Student: What is the target, and where does the binder sit?

Tutor: It is a DUF7674 family protein from Enterobacterales, possibly a single domain of it. The site combines a helical surface with neighbouring loop residues.

Student: Here are the sequences, each numbered sequentially along its chain.

Target: MKNSTTNYIRVFTEKSEYIKNAVNICLEYWSPEEAPLILLFASIGKALANQFDELSDTERELLFQHVEDGMLSNDDDLATAVATGLVESIVNASNGNDELWRRIEKKLGSESQKHAIAWRNFGQ

Starting nanobody: QVQLVESGGGLVQPGGSLRLSCAASGITLSDYNAGWYRQAPGKQRELVARSYTDGSTDYADSVKGRFTISRDNDKSTVYLQMNSLKPEDTAVYYCNIYRVDWEVIRIISSWGQGTQVTVSS

Predicted structure:
């Protein structure tokens, strides 16, 4: 795993115990093998969506800005993992719950929202 | 350096008991999850028991009710109490410790060299 990707994930784990626990579970499930990067990012996105209402407003702002920062990364591999792993899993976890999706959509940054809406429309 | 040394293995008759010990040096054991694994000849290594830092435990179905994992963090030692031993429990038993390294987002683990348990009449 590149240092830039490691640093990106670490910021999530420092800002949210929910996300730290999701990362822990994913790492333990794959141990002793490395967790696939896309699945690790999917675990983060799922945790964000599933715990959305348990997060404070401050946590939501910081975490969703961090998602947008990943979408805007100059590291193409990182930006791809955020888009296809993290953002798509947010959408998938909100499927069947339009009220949750509406609240999440309002917190997504511009690039995150564009990708999430496209993904959601594709899956319908 | 992290070192794990297993002891307490040996030859025992079916229905007997053994207590395995794993002395861990170079670590603060309370920061680590710990486990016992076993490997019989020609088979893959399999999980036997796990002790988590939160005090919870997990066991393979084949040993539930017969084996008990425990730890003494002050003595830096992990134990496996094995009761009602059967010939199919014959294997090399390995101690394992692991934790997440949050600086690199990876599992860090260490293994002992193993101790032989043989259950035979």
């Amino acid at each position: 795993m590149k240092n830039s990707t490691t640093n990106y994930i670490r910021v999530f784990t420092e800002k949210s115990e929910y996300i730290k626990n999701a990362v822990n579970i994913c790492l333990e499930y794959w141990s002793p093998e490395e967790a696939p990067l896309i699945l690790l990012f999917a675990s983060i996105g799922k945790a964000l969506a599933n715990q959305f209402d348990e997060l404070s407003d401050t946590e939501r702002e910081l975490l969703f800005q961090h998602v947008e920062d990943g979408m805007l990364s100059n590291d193409d591999d990182l930006a791809t993992a955020v888009a296809t792993g993290l953002v798509e899993s947010i959408v998938n976890a909100s499927n069947g719950n339009d009220e949750l999706w509406r609240r999440i959509e309002k917190k997504l940054g511009s690039e995150s929202q564009k990708h999430a809406i496209a993904w959601r429309n594709f899956g319908q | 350096q992290v070192q794990l040394v297993e002891s307490g293995g040996g030859l025992v008759q079916p229905g007997g008991s053994l207590r395995l010990s794993c002395a861990a040096s170079g670590i603060t054991l309370s920061d680590y999850n710990a486990g016992w694994y076993r490997q019989a000849p020609g088979k893959q290594r399999e999980l036997v028991a796990r002790s988590y830092t939160d005090g919870s435990t997990d066991y393979a179905d084949s040993v539930k009710g017969r084996f008990t994992i425990s730890r003494d963090n002050d003595k830096s030692t992990v134990y496996l109490q094995m009761n009602s031993l059967k010939p199919e429990d014959t294997a090399v038993y390995y101690c394992n410790i692991y934790r997440v390294d949050w600086e690199v987002i990876r599992i860090i683990s260490s293994w002992g060299q193993g101790t032989q348990v043989t259950v035979s009449s």

How do they meet?

Tutor: All structures and binding effects here come from calculation, not experiment. The binder uses CDR3. Its Y98 lies against target E28, V100 against L27, W102 against T13, K20, V23 and N24, I105 against I9 and R10, and I107 against L27 and S31. Binder E103 makes a backbone hydrogen bond to target R10, and R106 pairs with target E34.

Student: Each candidate makes replacements in the binder and is compared with the template, the best design so far. What does Y98L do?

Tutor: Predicted binding is essentially unchanged, so the template stays. Leucine rests against target E28 as tyrosine does, suggesting that this contact needs no ring.

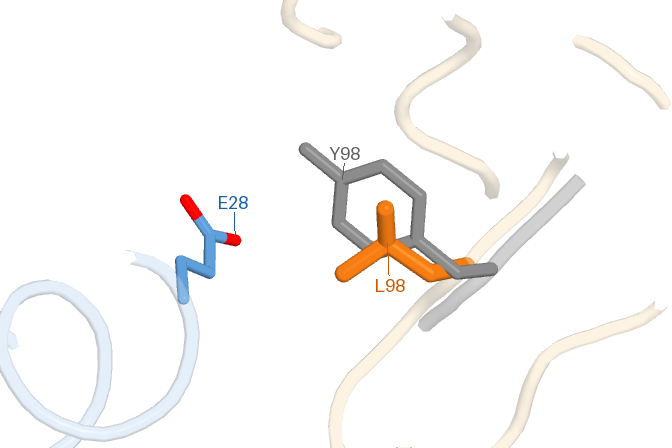
Y98L beside target E28, with the old side chain gray, the new one orange and target residues blue. Dashes in these pictures mark polar contacts in a single prediction; a bond that most other predictions lack is treated as absent in the text.

Student: And I105P?

Tutor: Predicted affinity falls sharply. Isoleucine covers target I9 and R10, whereas the proline candidate has no reliable placement. Proline probably removes hydrophobic reach and constrains the loop.

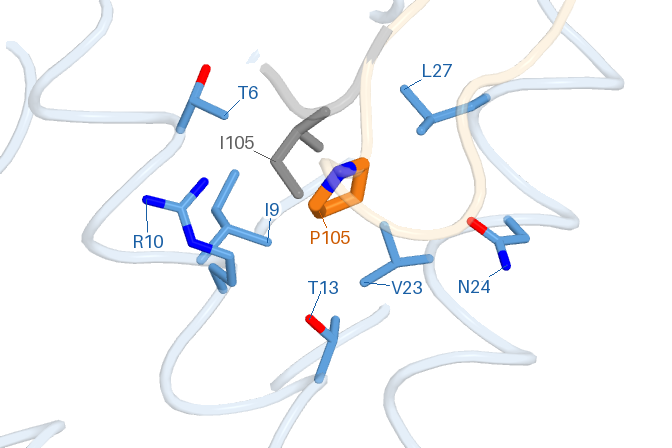
I105P with target T6, I9, R10 and L27.

Student: What about W102L/V104L?

Tutor: It outperforms in silico and becomes the template. L102 keeps tryptophan's contacts with target K20 and N24 but gives up T13 and V23, while L104, like valine, only grazes the target. Binder Y37 and N96 now meet target P32, and Y98 trades packing for a hydrogen bond to E28. The binder may be seated differently, though this candidate cannot separate the two replacements.

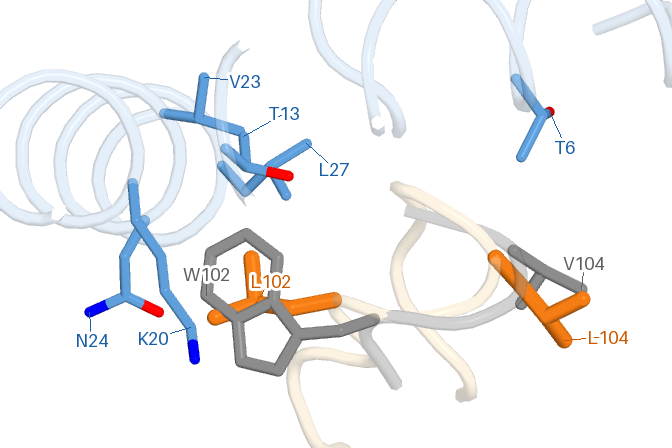
W102L/V104L with target T6, T13, K20, V23 and N24.

Student: How does E103D fare?

Tutor: Predicted affinity holds about level, and E103 stays. Glutamate sits near the like-charged target E14; the shorter aspartate just brushes T6 and R10. Any relief from repulsion brings no evident gain.

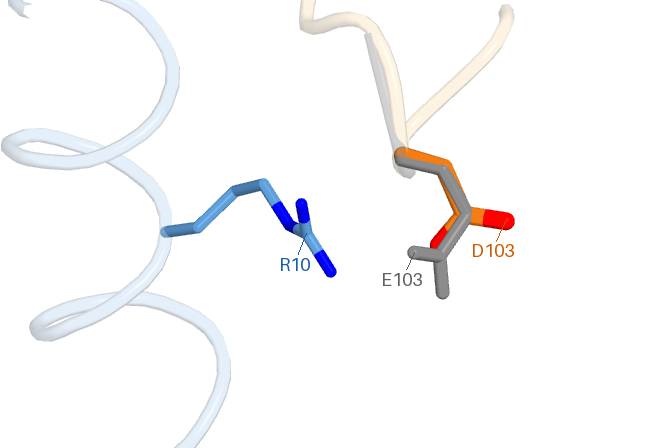
E103D beside target R10.

Student: And Y52K, in CDR2?

Tutor: Predicted binding is improved, and K52 joins the template. Tyrosine hardly reaches target E28, but the flexible, positively charged lysine forms a salt bridge with it, the likely source of the gain.

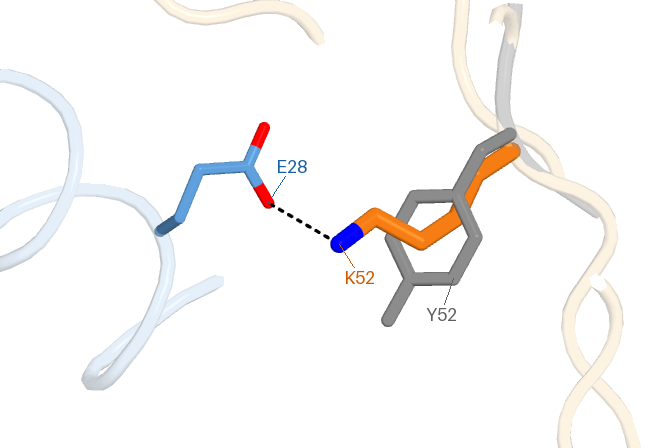
Y52K beside target E28.

Student: What happens with Y98F/I105L/I107P?

Tutor: This candidate underperforms in silico. F98 lacks the hydroxyl that bonds to target E28, and the K52 salt bridge goes too. L105 exchanges target M1 and R10 for L27, while P107 keeps P32 but loses L27. No single replacement can take the blame.

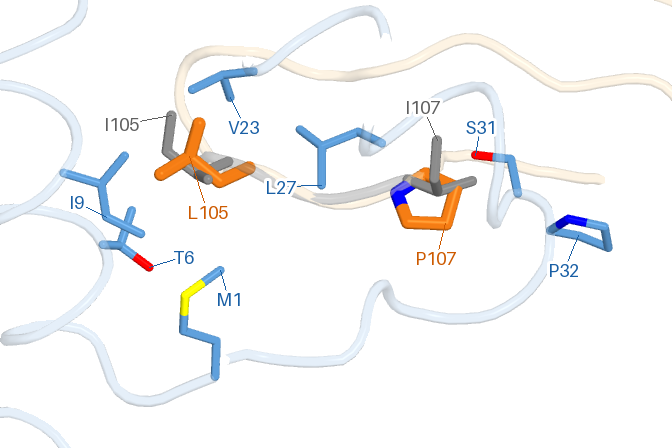
I105L and I107P with target M1, T6, I9, L27 and P32.

Student: And K52Y/Y98W/L102W?

Tutor: Predicted affinity falls. W102 regains target T13 and V23, but Y52 and W98 only skim E28, losing the salt bridge and hydrogen bond. The extra aromatic surface apparently fails to compensate.

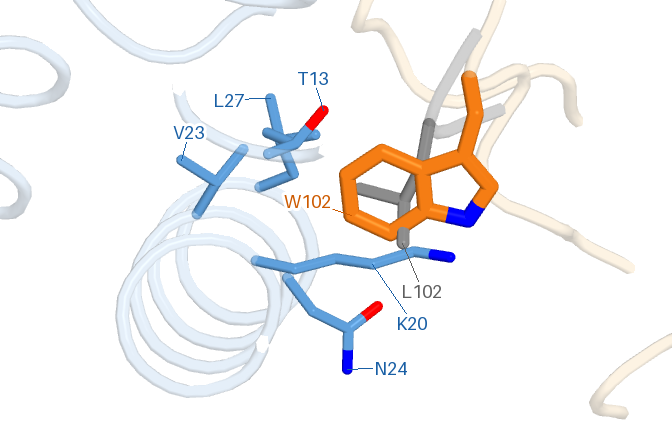
L102W with target T13, K20, V23 and N24.

Student: What does Y98K do?

Tutor: Predicted binding is greatly reduced. Tyrosine bonds to target E28 and leans on S31; with lysine, no dependable arrangement emerges. A positive charge near E28 is evidently not enough, perhaps because this position also needs nonpolar bulk.

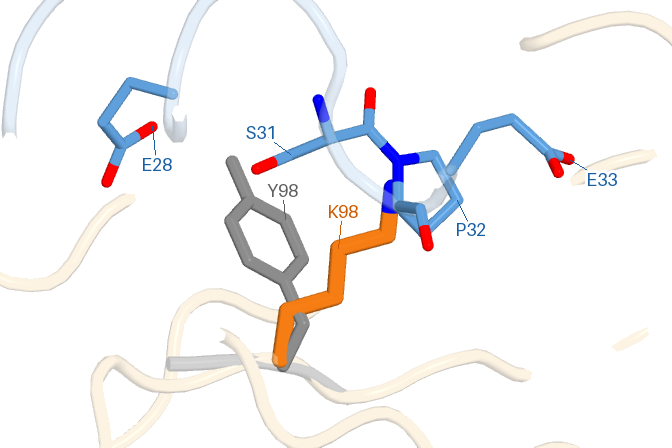
Y98K laid onto the earlier design's pose, with target E28, S31, P32 and E33.

Student: How about I105L alone?

Tutor: It underperforms badly in silico. Isoleucine fits against target M1, T6, I9 and R10, but the leucine candidate's position is uncertain. The two are isomers, so branching shape probably matters. The earlier triple containing I105L suffers less, a sign that effects need not add up.

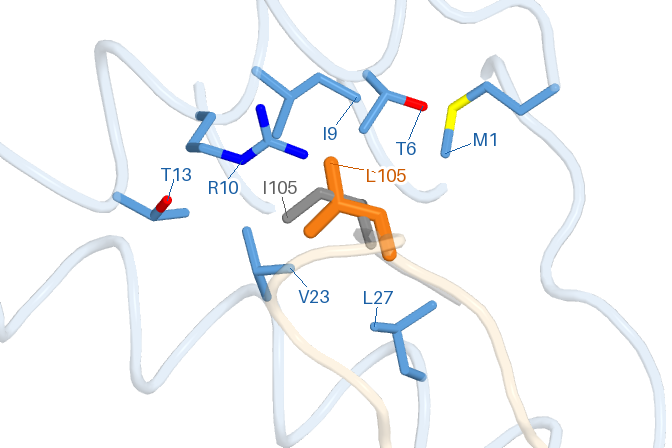
I105L with target M1, T6, I9 and R10.

Student: And S109P?

Tutor: Predicted affinity falls steeply. Serine has only a glancing contact with target P32, and proline has no consistent one. Yet binder Y98 loses its bond to target E28, and L102 loses N24, suggesting that proline disturbs the loop.

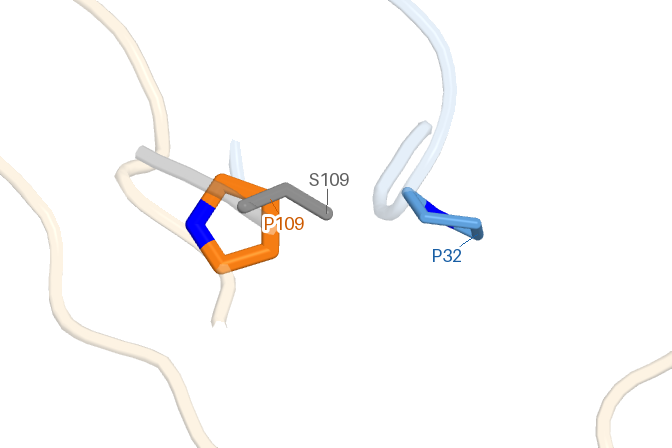
S109P beside target P32.

Student: What about L102S?

Tutor: Predicted binding is reduced. Leucine lies against target K20 and N24, which the small, polar serine scarcely reaches. Binder Y98 and V100 also lose contacts, so leucine may help seat the whole loop.

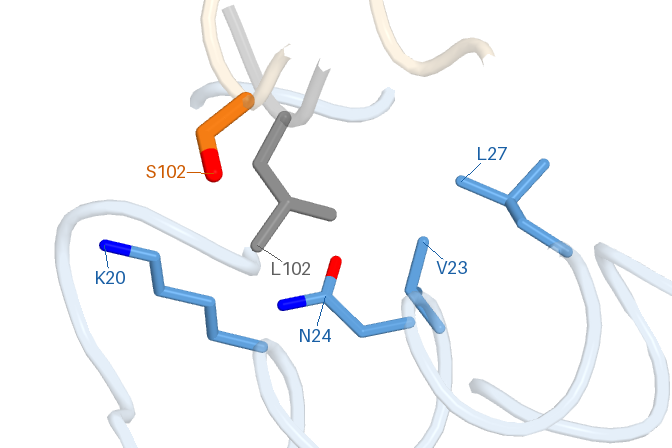
L102S with target K20, V23, N24 and L27.

Student: And L104V?

Tutor: Predicted affinity falls, so leucine probably contributes to the earlier gain from W102L/V104L. Both side chains merely graze target M1 and T6, which explains little, although with valine the binder's I105 loses T6.

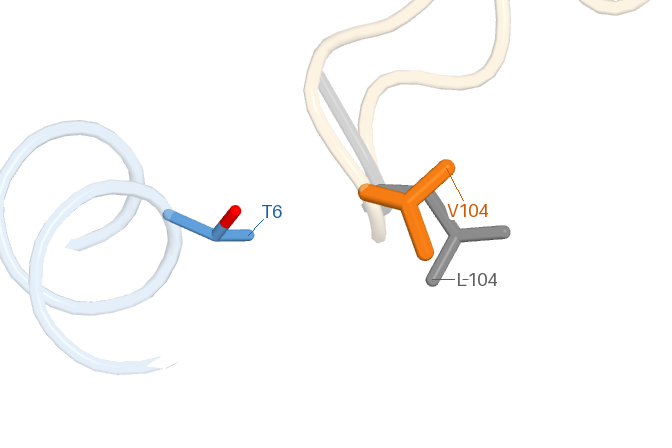
L104V beside target T6.

Student: How does Y98W/I107R fare?

Tutor: It underperforms by a wide margin in silico. The template's Y98 engages target E28 and S31, and I107 covers L27 and P32. This candidate cannot be placed with confidence, leaving it unclear which larger side chain is responsible.

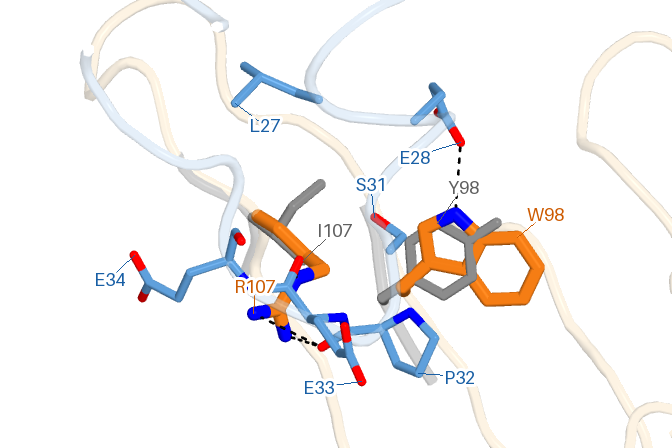
Y98W/I107R with target L27, E28, S31, P32 and E33.

Student: What about K52Y/I105V?

Tutor: Predicted binding is strongly reduced. Y52 forfeits the salt bridge to target E28, while the shorter V105 keeps T6 and I9 but loses M1 and R10. Both losses may contribute.

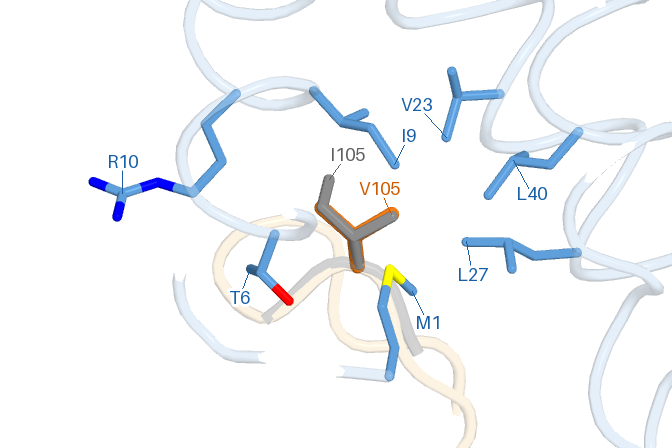
I105V with target M1, T6, I9 and R10.

Student: And R50K/L102A?

Tutor: There is a large fall in predicted affinity. K50 bonds to the backbone of target S31, which arginine only brushes, but A102 largely withdraws from K20 and N24, and binder I105 loses R10. That resembles the serine result, though K50 may share the responsibility.

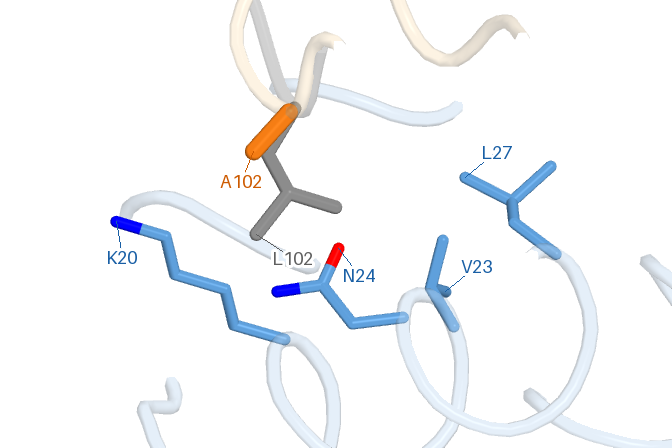
L102A with target K20, V23, N24 and L27.

Student: What does L102F do?

Tutor: It underperforms in silico. Phenylalanine adds target T13 to K20 and N24, but binder Y98 loses E28 and S31, and Y37 loses P32. A ring here may shift the binder away from those contacts.

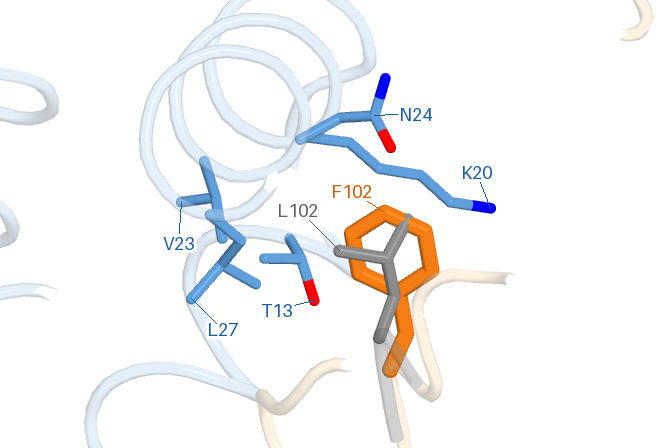
L102F with target T13, K20, V23 and N24.

Student: And I107N?

Tutor: Predicted affinity rises substantially, making this the template. Isoleucine lies against target L27 and P32; asparagine instead hydrogen-bonds to the backbone of E33, and binder Y98 gains P32. An amide probably suits the exposed backbone of this target loop better than a hydrocarbon does.

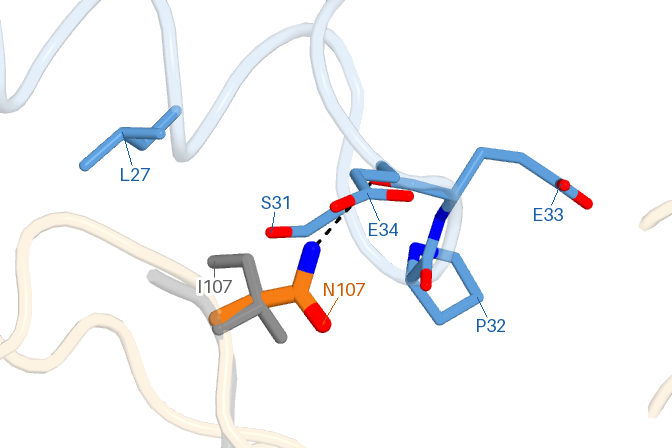
I107N with target L27, S31, P32, E33 and E34.

Student: What about N33S/V100I/E103Y?

Tutor: Predicted binding is improved, and all three enter the template. S33 in CDR1, like asparagine, hardly meets target E28. I100 keeps valine's contact with L27 but not E28. Y103 gives up glutamate's salt bridge to R10 for packing and a backbone hydrogen bond there, and removes the like charge near E14. Binder R50 also gains a bond to the backbone of target S31. The credit cannot be divided among the replacements.

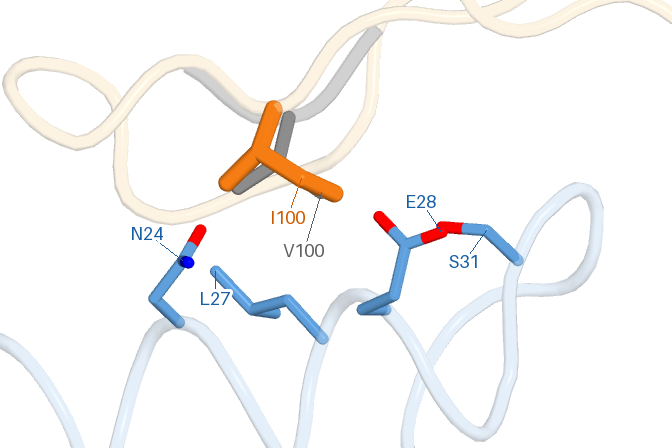
V100I with target N24, L27, E28 and S31.

Student: Which design comes out best overall?

Tutor: That one. It carries N33S/Y52K/V100I/W102L/E103Y/V104L/I107N, far outperforms the starting nanobody in silico, and has a confidently modelled interface.

Final sequence: QVQLVESGGGLVQPGGSLRLSCAASGITLSDYSAGWYRQAPGKQRELVARSKTDGSTDYADSVKGRFTISRDNDKSTVYLQMNSLKPEDTAVYYCNIYRIDLYLIRNISSWGQGTQVTVSS

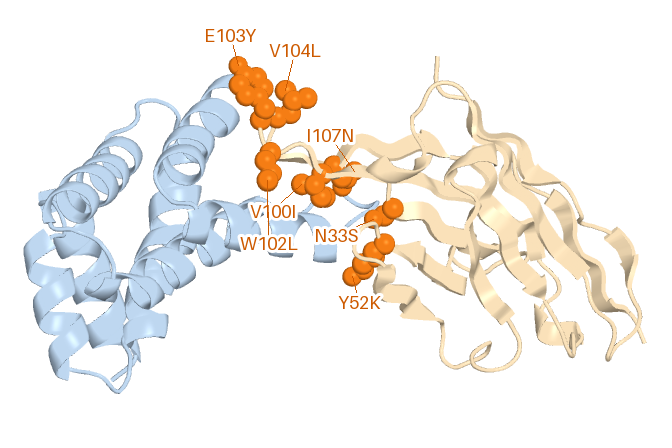
The final complex, with the target pale blue, the binder pale orange and side chains that differ from the start as orange spheres.

Student: So what does this target want from a binder?

Tutor: Along the helices, the predictions favor aliphatic side chains of particular shapes: isoleucine at 105 against target M1, T6 and I9, leucine at 102 against K20 and N24, and leucine at 104 despite its light contact. I100 covers target L27 and Y103 meets R10, though neither is tested alone.

Around target E28 and the S31 to E33 loop, they favor hydrogen-bonding partners: tyrosine at 98 for E28, and asparagine at 107, which in the final model bonds to S31 and the backbone of P32 and E33. Binder Y37, N96 and W111 gather around target P32. Lysine at 52 is also favored, although its salt bridge is not among the final model's main contacts.

The predictions argue against proline at 105 or 109, leucine at 105, lysine at 98, and either small or aromatic side chains at 102, where extra local contact can cost contacts elsewhere.